# Side-chain swaps in a minibinder against a cichlid pyrin domain-containing protein

The target was a pyrin domain-containing protein from Cichlidae, possibly a single domain of it: LTIQSDREKLLGMLDDLRQNELENFKWFLGSSDAVMGLPCIPKSRLEKVTKCDLVDLMLQTYTEKSVEVTKNIFKKINRNDLESLLLLKYW

The starting design was a 68-residue helical minibinder: PSPRERRMFRLKDREFMRILAKFIPRASPRNRRRLRRLLRRMRTADPAAAARLAEQIIAVVEAIIAAN

A model of the two together, with the target as the first chain:
């Protein structure tokens, strides 16, 4: 059995997003409400980044809160299945 | 394990099952059978075995989401 790092878990979660959902995810990273008052990541920083780059940027910005931010954004883009999967991975 | 630890385990187990139930209707017959087998084993598993089974259950949920 393999214990995945936060990086691996978050990357796997983003792999299930369609392109339009990924763009919505990026949009919410610039929203103060969606990131729960934590620093917003400007849209210019998110243009043409890979999913790997996005995950690394989120981990740099949010550190231990990265999973909670991700969960909240999944809710906002109507991917409650991914929100639920993330909760299961952290059980 | 302490009474507090046992209480926390039961609470997490119920929440895990509640969350998992959301995926069963979306599962193929094969993945539904796989989940049922793993859940049956989870009921009698000690905490270490339960953790290993949970990893396998999560992998099946990932497959269910990917098939959608």
């Amino acid at each position: 059995l393999t214990i995945q790092s936060d990086r691996e878990k978050l990357l796997g979660m983003l792999d299930d997003l369609r392109q339009n959902e990924l763009e919505n995810f990026k949009w919410f990273l610039g929203s103060s409400d969606a990131v729960m008052g934590l620093p917003c990541i400007p849209k210019s920083r998110l243009e043409k980044v890979t999913k790997c780059d996005l995950v690394d940027l989120m981990l740099q910005t949010y550190t231990e809160k990265s999973v909670e931010v991700t969960k909240n954004i999944f809710k906002k883009i109507n991917r409650n299945d991914l929100e639920s999967l993330l909760l299961l991975k952290y059980w | 394990p302490s009474p507090r630890e046992r209480r926390m385990f039961r609470l997490k187990d119920r929440e895990f099952m509640r969350i998992l139930a959301k995926f069963i209707p979306r599962a193929s017959p094969r993945n539904r059978r796989r989940l049922r087998r793993l859940l049956r084993r989870m009921r009698t598993a000690d905490p270490a075995a339960a953790a290993r089974l949970a990893e396998q259950i999560i992998a099946v949920v990932e497959a269910i989401i990917a098939a959608n």

The binder lay with its first and third helices against the target's C-terminal helix and the tryptophan ending the sequence. From helix 1, K12, F16, I19 and F23 covered a strip of the target running from W91 back to D81. From helix 3, I58, V61, E62 and I65 lined the target between K89 and D81, while R52 reached target L1.

All structures and effects described here came from comparing predicted complexes, and none was measured. Each mutant was built on the current lead, initially the starting design, and judged against it. Residues belong to the binder unless marked as the target's.

1. F23N/E62A replaced a phenylalanine that rested on target D81 and S84, and a glutamate that touched target L85 and formed a salt bridge with target K89. Computed binding went down sharply, and the binder could not be placed reliably. Losing the ring, the charge pair or both may have been responsible.

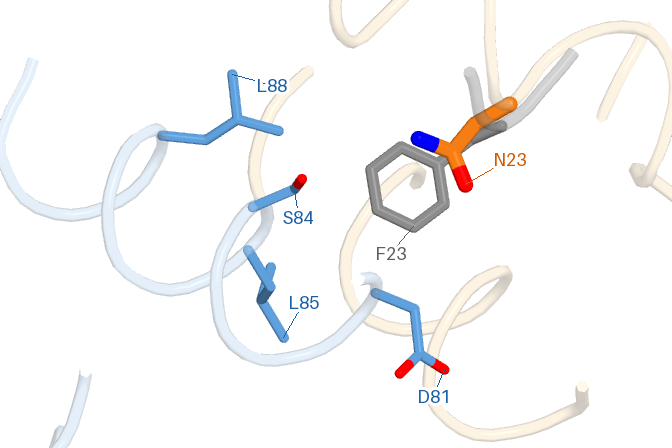
F23N beside target D81, S84, L85 and L88, with the old side chain gray, the new one orange and target residues blue. In every panel, a dashed line is a polar contact in that particular model; the discussion ignores those that don't recur across predictions.

2. L20K put a charge in place of a helix 1 leucine that only grazed target L88. The result was a large fall in computed binding, with no dependable pose. Since so little direct contact was at stake, the leucine may have mattered for the packing of the binder's own helices.

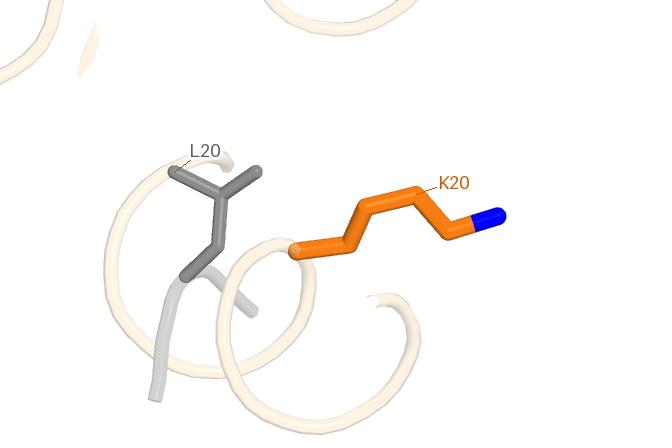
The L20K swap in close-up.

3. E55L exchanged a helix 3 glutamate, in faint contact with target L1 and T2, for a hydrophobic residue. Computed binding stayed about level, and the swap was not kept. The leucine settled against target L1, and M42 in helix 2 met target W91, but these contacts apparently added little.

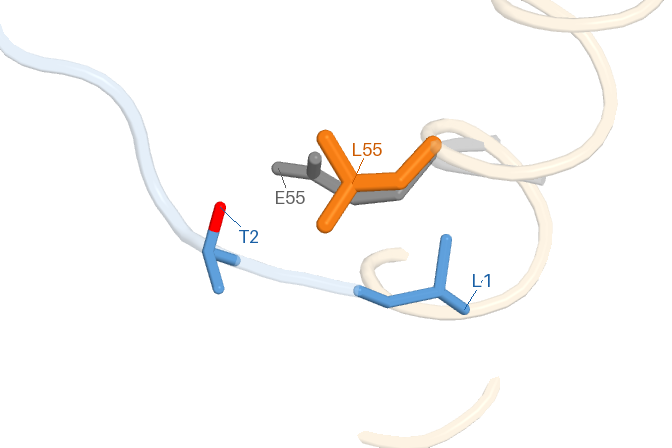
E55L with target L1 and T2.

4. E55Q/I58K neutralized the same glutamate and put lysine in place of an isoleucine that lay against target L88 and K89. Computed binding went far down, leaving no trustworthy arrangement of the complex. Burying a charge at position 58 was a plausible cause, although neither swap was tried alone.

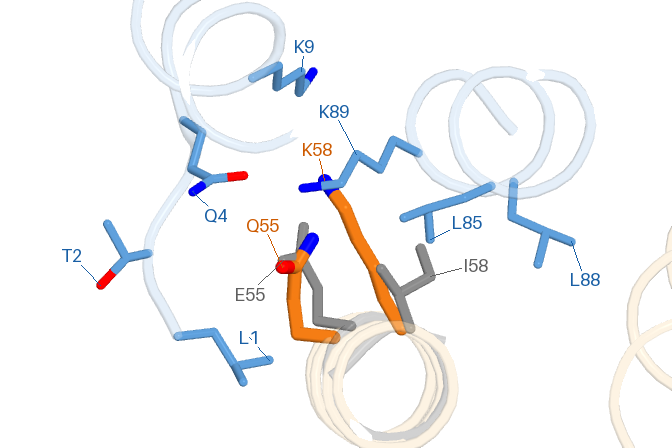
E55Q and I58K with nearby target residues, including L1, T2, L88 and K89.

5. K22A trimmed a helix 1 lysine that just brushed target S84. There was no real change in computed binding, so the current lead stood. The alanine made no consistent contact with the target, which suggested that the lysine had contributed little.

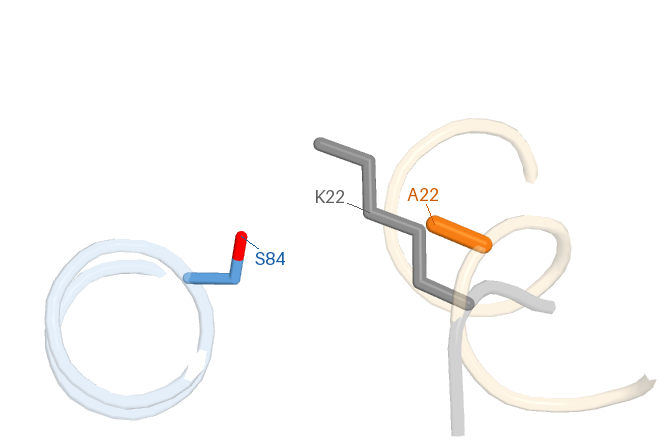
K22A next to target S84.

6. R52L/E55M made two charged positions in helix 3 hydrophobic. R52 had leaned on target L1, and E55 had skimmed target L1 and T2. Computed binding held steady, and the pair was set aside. Both new residues touched target L1, M55 also met target T2, and M42 reached target W91. Extra nonpolar contact at the target's N-terminus seemed to be worth little.

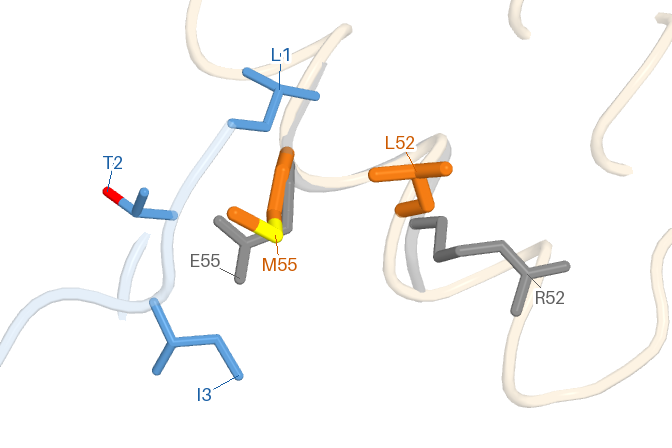
R52L and E55M near target L1, T2 and I3.

7. I58E placed an acid where isoleucine had contacted target L88 and K89. Computed binding went down. The glutamate still lay against target K89, but formed no salt bridge with it and lost target L88. The position probably needed a nonpolar surface to cover that leucine, despite the positive charge next door.

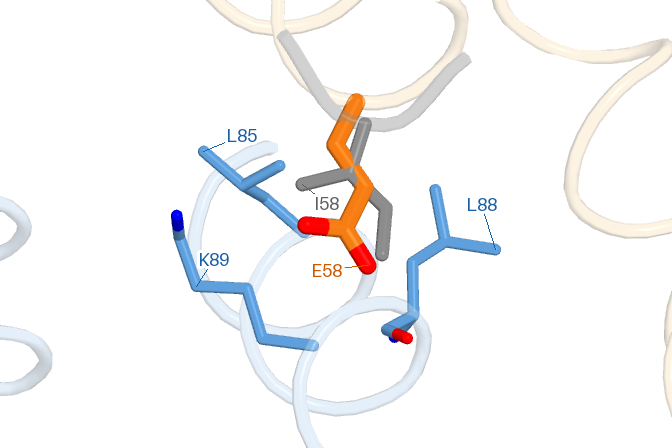
I58E among target L85, L88 and K89.

8. F23H put a smaller, more polar ring where phenylalanine sat over target D81 and S84. This sent computed binding steeply down, and no reliable pose emerged. Although those two target residues are polar, the site appeared to depend on the size and hydrophobicity of the phenyl ring.

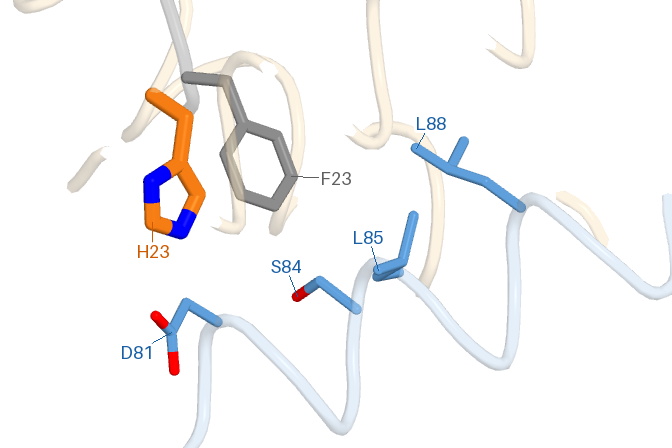
F23H with target D81, S84, L85 and L88.

9. A54K lengthened a helix 3 alanine that had no lasting contact with the target. Computed binding went up, and this mutant became the current lead. The lysine lay against target W91 and hydrogen-bonded to its backbone. The gain likely came from reach, since lysine offers a long carbon chain for packing with a hydrogen-bond donor at its tip.

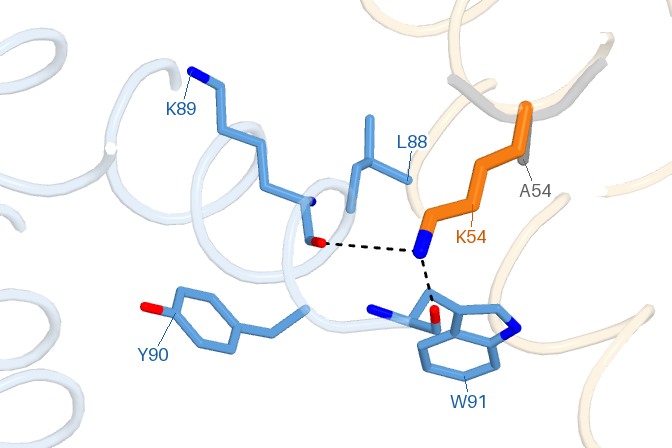
A54K beside target L88, K89, Y90 and W91.

10. K22Q, made with A54K in place, changed the lysine at the edge of target S84 to a neutral amide. Computed binding was essentially unmoved, and the swap was dropped. The glutamine hydrogen-bonded to target S84, while I65 lost touch with target L82. An exposed hydrogen bond competes with water, which may explain why this one brought no benefit.

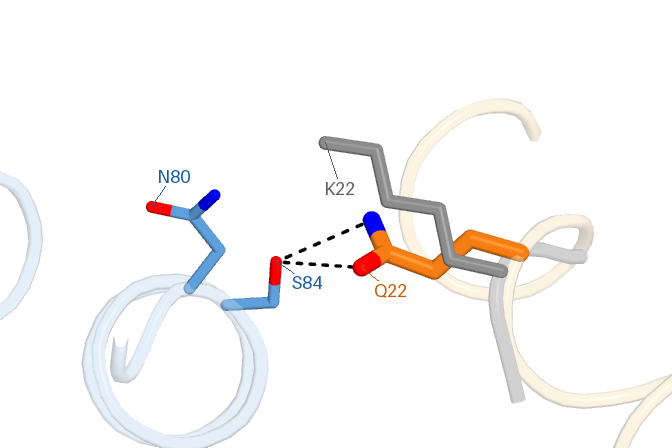
K22Q near target N80 and S84.

11. K12G/F23Y removed one side chain and added a hydroxyl to another. K12 had held target W91 through packing and a backbone hydrogen bond, and F23 in the current lead touched target D81, S84 and L88. Computed binding dropped a long way, and the binder's placement became uncertain. Glycine may have loosened helix 1, or the hydroxyl may not have fitted, but the two effects could not be separated.

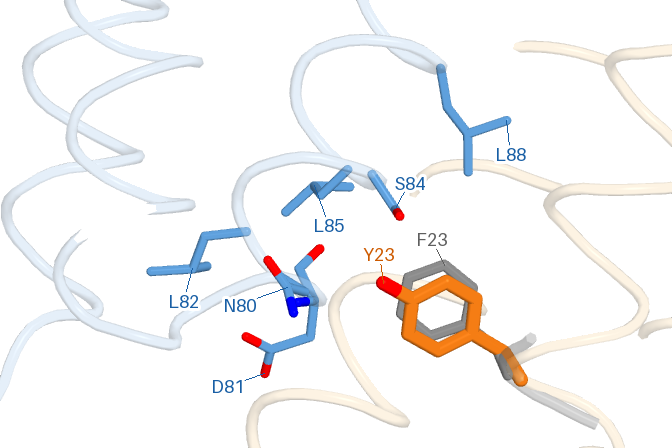
F23Y with surrounding target residues, including D81, S84, L85 and L88.

12. F23S/K54R put serine in place of that same phenylalanine, and arginine in place of the lysine bonded to target W91. Computed binding went down heavily, with no credible pose to inspect. Loss of the ring was the likelier cause in view of F23H, though a cost from the arginine could not be excluded.

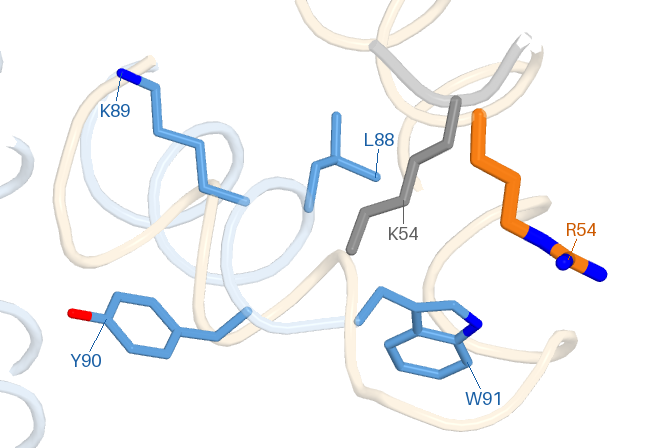
K54R alongside target L88, K89, Y90 and W91.

13. F16Y added a hydroxyl to the helix 1 ring that pressed on target L88 and W91. Computed binding rose, making F16Y/A54K the current lead. The tyrosine kept the same partners. Elsewhere, R26 formed a salt bridge with target D81, I19 reached target W91 and I58 met target L85, while K54 let go of target W91. The benefit may have come from this resettling of the interface, since the hydroxyl had no evident partner on the target.

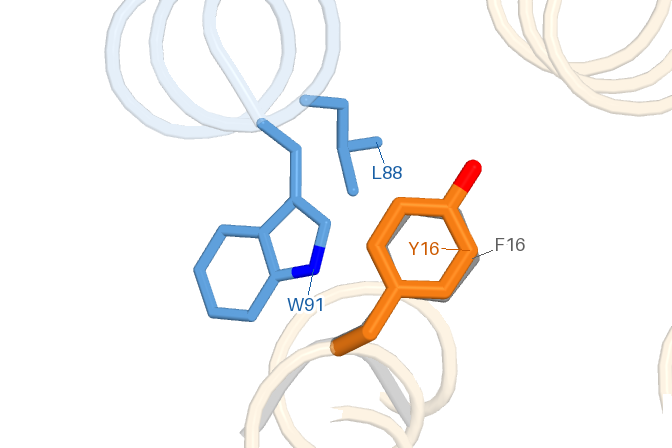
F16Y with target L88 and W91.

14. R52W put a large aromatic residue in place of an arginine that by now hardly reached target L1. Computed binding remained much the same, and arginine was retained. The tryptophan found no stable contact with the target, so its bulk presumably went unused at the rim of the interface.

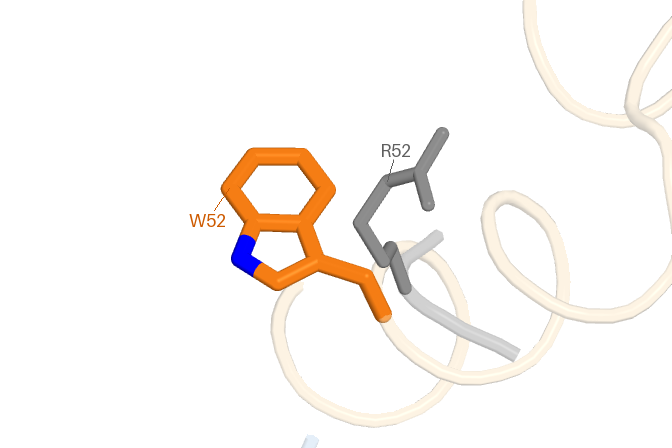
The R52W swap in close-up.

15. I19W/E62D enlarged an isoleucine nestled among target S84, L87, L88 and W91, and shortened the glutamate that touched target L85 and paired with target K89. A steep drop in computed binding followed, and the complex had no well-defined pose. Tryptophan may have crowded the target helix, aspartate may have fallen short of its charge partner, or both.

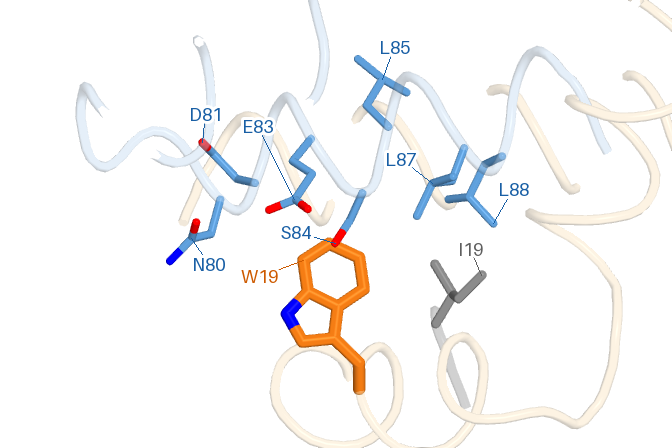
I19W with nearby target residues, including S84, L87 and L88.

16. D13V/Y16M replaced a helix 1 aspartate that had no regular target contact, along with the tyrosine lying on target L88 and W91. Computed binding went up, and both swaps joined A54K in the current lead. M16 kept the tyrosine's partners, and V13 lightly touched target W91. K12 regained its backbone hydrogen bond with target W91, M42 packed against that residue, and K54 bonded to the backbone of target K89. Meanwhile, E15 and I19 left target W91, and I58 left target L85. A flexible methionine and a less charged neighborhood may have seated the tryptophan better, but neither swap could be credited alone.

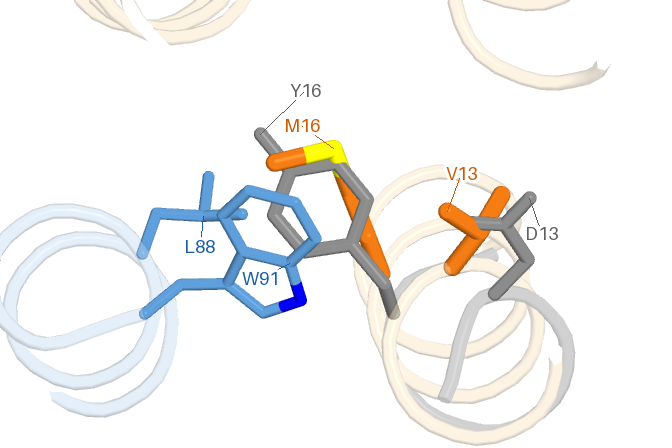
D13V and Y16M beside target L88 and W91.

17. L20F/N68Y introduced aromatic rings at a leucine that now rested on target L88 and at the binder's terminal asparagine, which grazed target R18. Computed binding went down by a wide margin. F20 touched target S84, L85 and L88, and Y68 brushed target D81, but the binder shifted. I19 lost target L88, R26 lost its salt bridge to target D81, and E55 lost a hydrogen bond to the backbone of target T2. The larger residue at position 20 may have pushed the binder out of register, although its effect was not isolated.

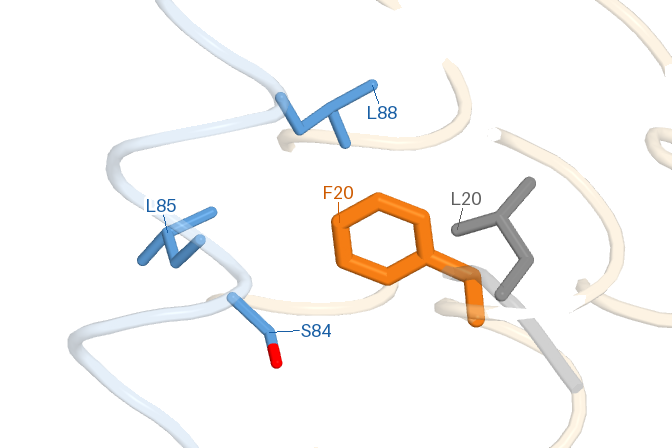
L20F among target S84, L85 and L88.

18. K12R kept the positive charge at a position that packed against target W91 and shared a backbone hydrogen bond with it. Computed binding barely moved, and lysine stayed. Arginine made the same contacts, suggesting that either long basic side chain could serve.

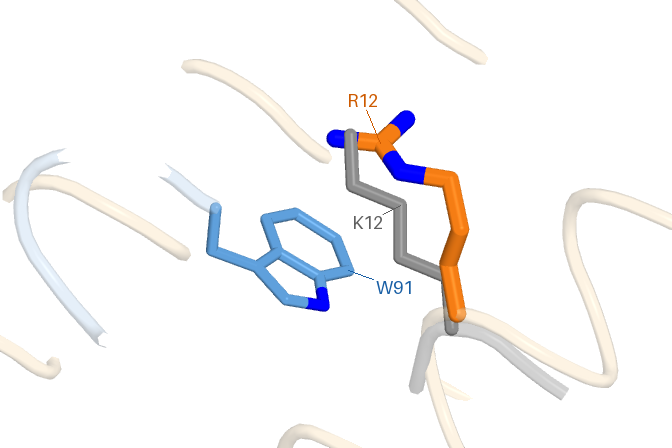
K12R next to target W91.

19. I58V took one carbon from the isoleucine lying against target L88 and K89. Computed binding was about unchanged, so the current lead stood. Valine kept both partners, though K54 lost its packing against target K89 and its bond to the backbone of target W91. Set beside I58E, this suggested that nonpolar character mattered more here than exact size.

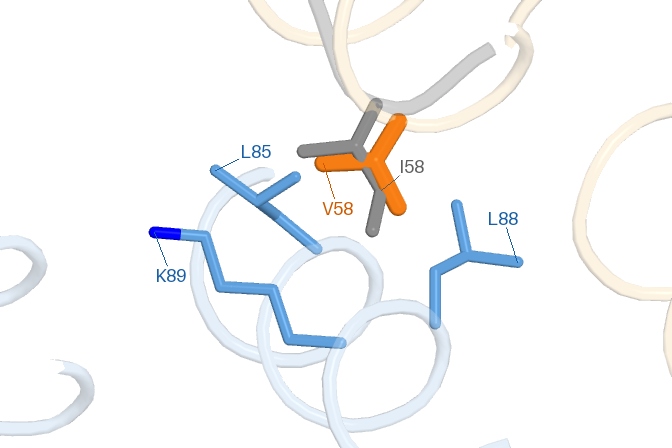
I58V with target L85, L88 and K89.

The best design overall was mutant 16, which differed from the start by D13V/F16M/A54K and had far higher computed binding. Its sequence was: PSPRERRMFRLKVREMMRILAKFIPRASPRNRRRLRRLLRRMRTADPAAAARLKEQIIAVVEAIIAAN

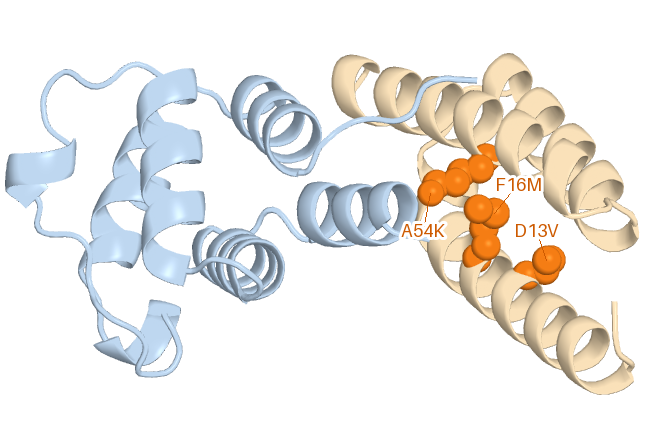
The whole final complex, with the target pale blue, the binder pale orange and the side chains changed by D13V/F16M/A54K as orange spheres.

The predictions favored a binder that covered target L85, L88 and W91 with closely fitted nonpolar side chains. M16, I19, L20 and F23 supplied that surface from helix 1, M42 from helix 2, and I58, V61 and I65 from helix 3. Position 23 did best as phenylalanine, position 20 as leucine, and position 58 as isoleucine or valine. Position 16 was more adaptable, accepting tyrosine or, alongside V13, methionine.

Around this core, the predictions favored long charged side chains: lysine or arginine at position 12 beside target W91, and lysine at position 54 within reach of the target's C-terminal backbone. The best design also paired R26 with target D81 and E62 with target K89, though neither salt bridge was tested alone. Swaps confined to positions 22, 52 and 55 made little difference.

The changes to avoid, by these predictions, were charge at positions 20 and 58 and a smaller or more polar residue at position 23. Added bulk at positions 19 and 20 also looked unfavorable, with less certainty because each came with a second swap.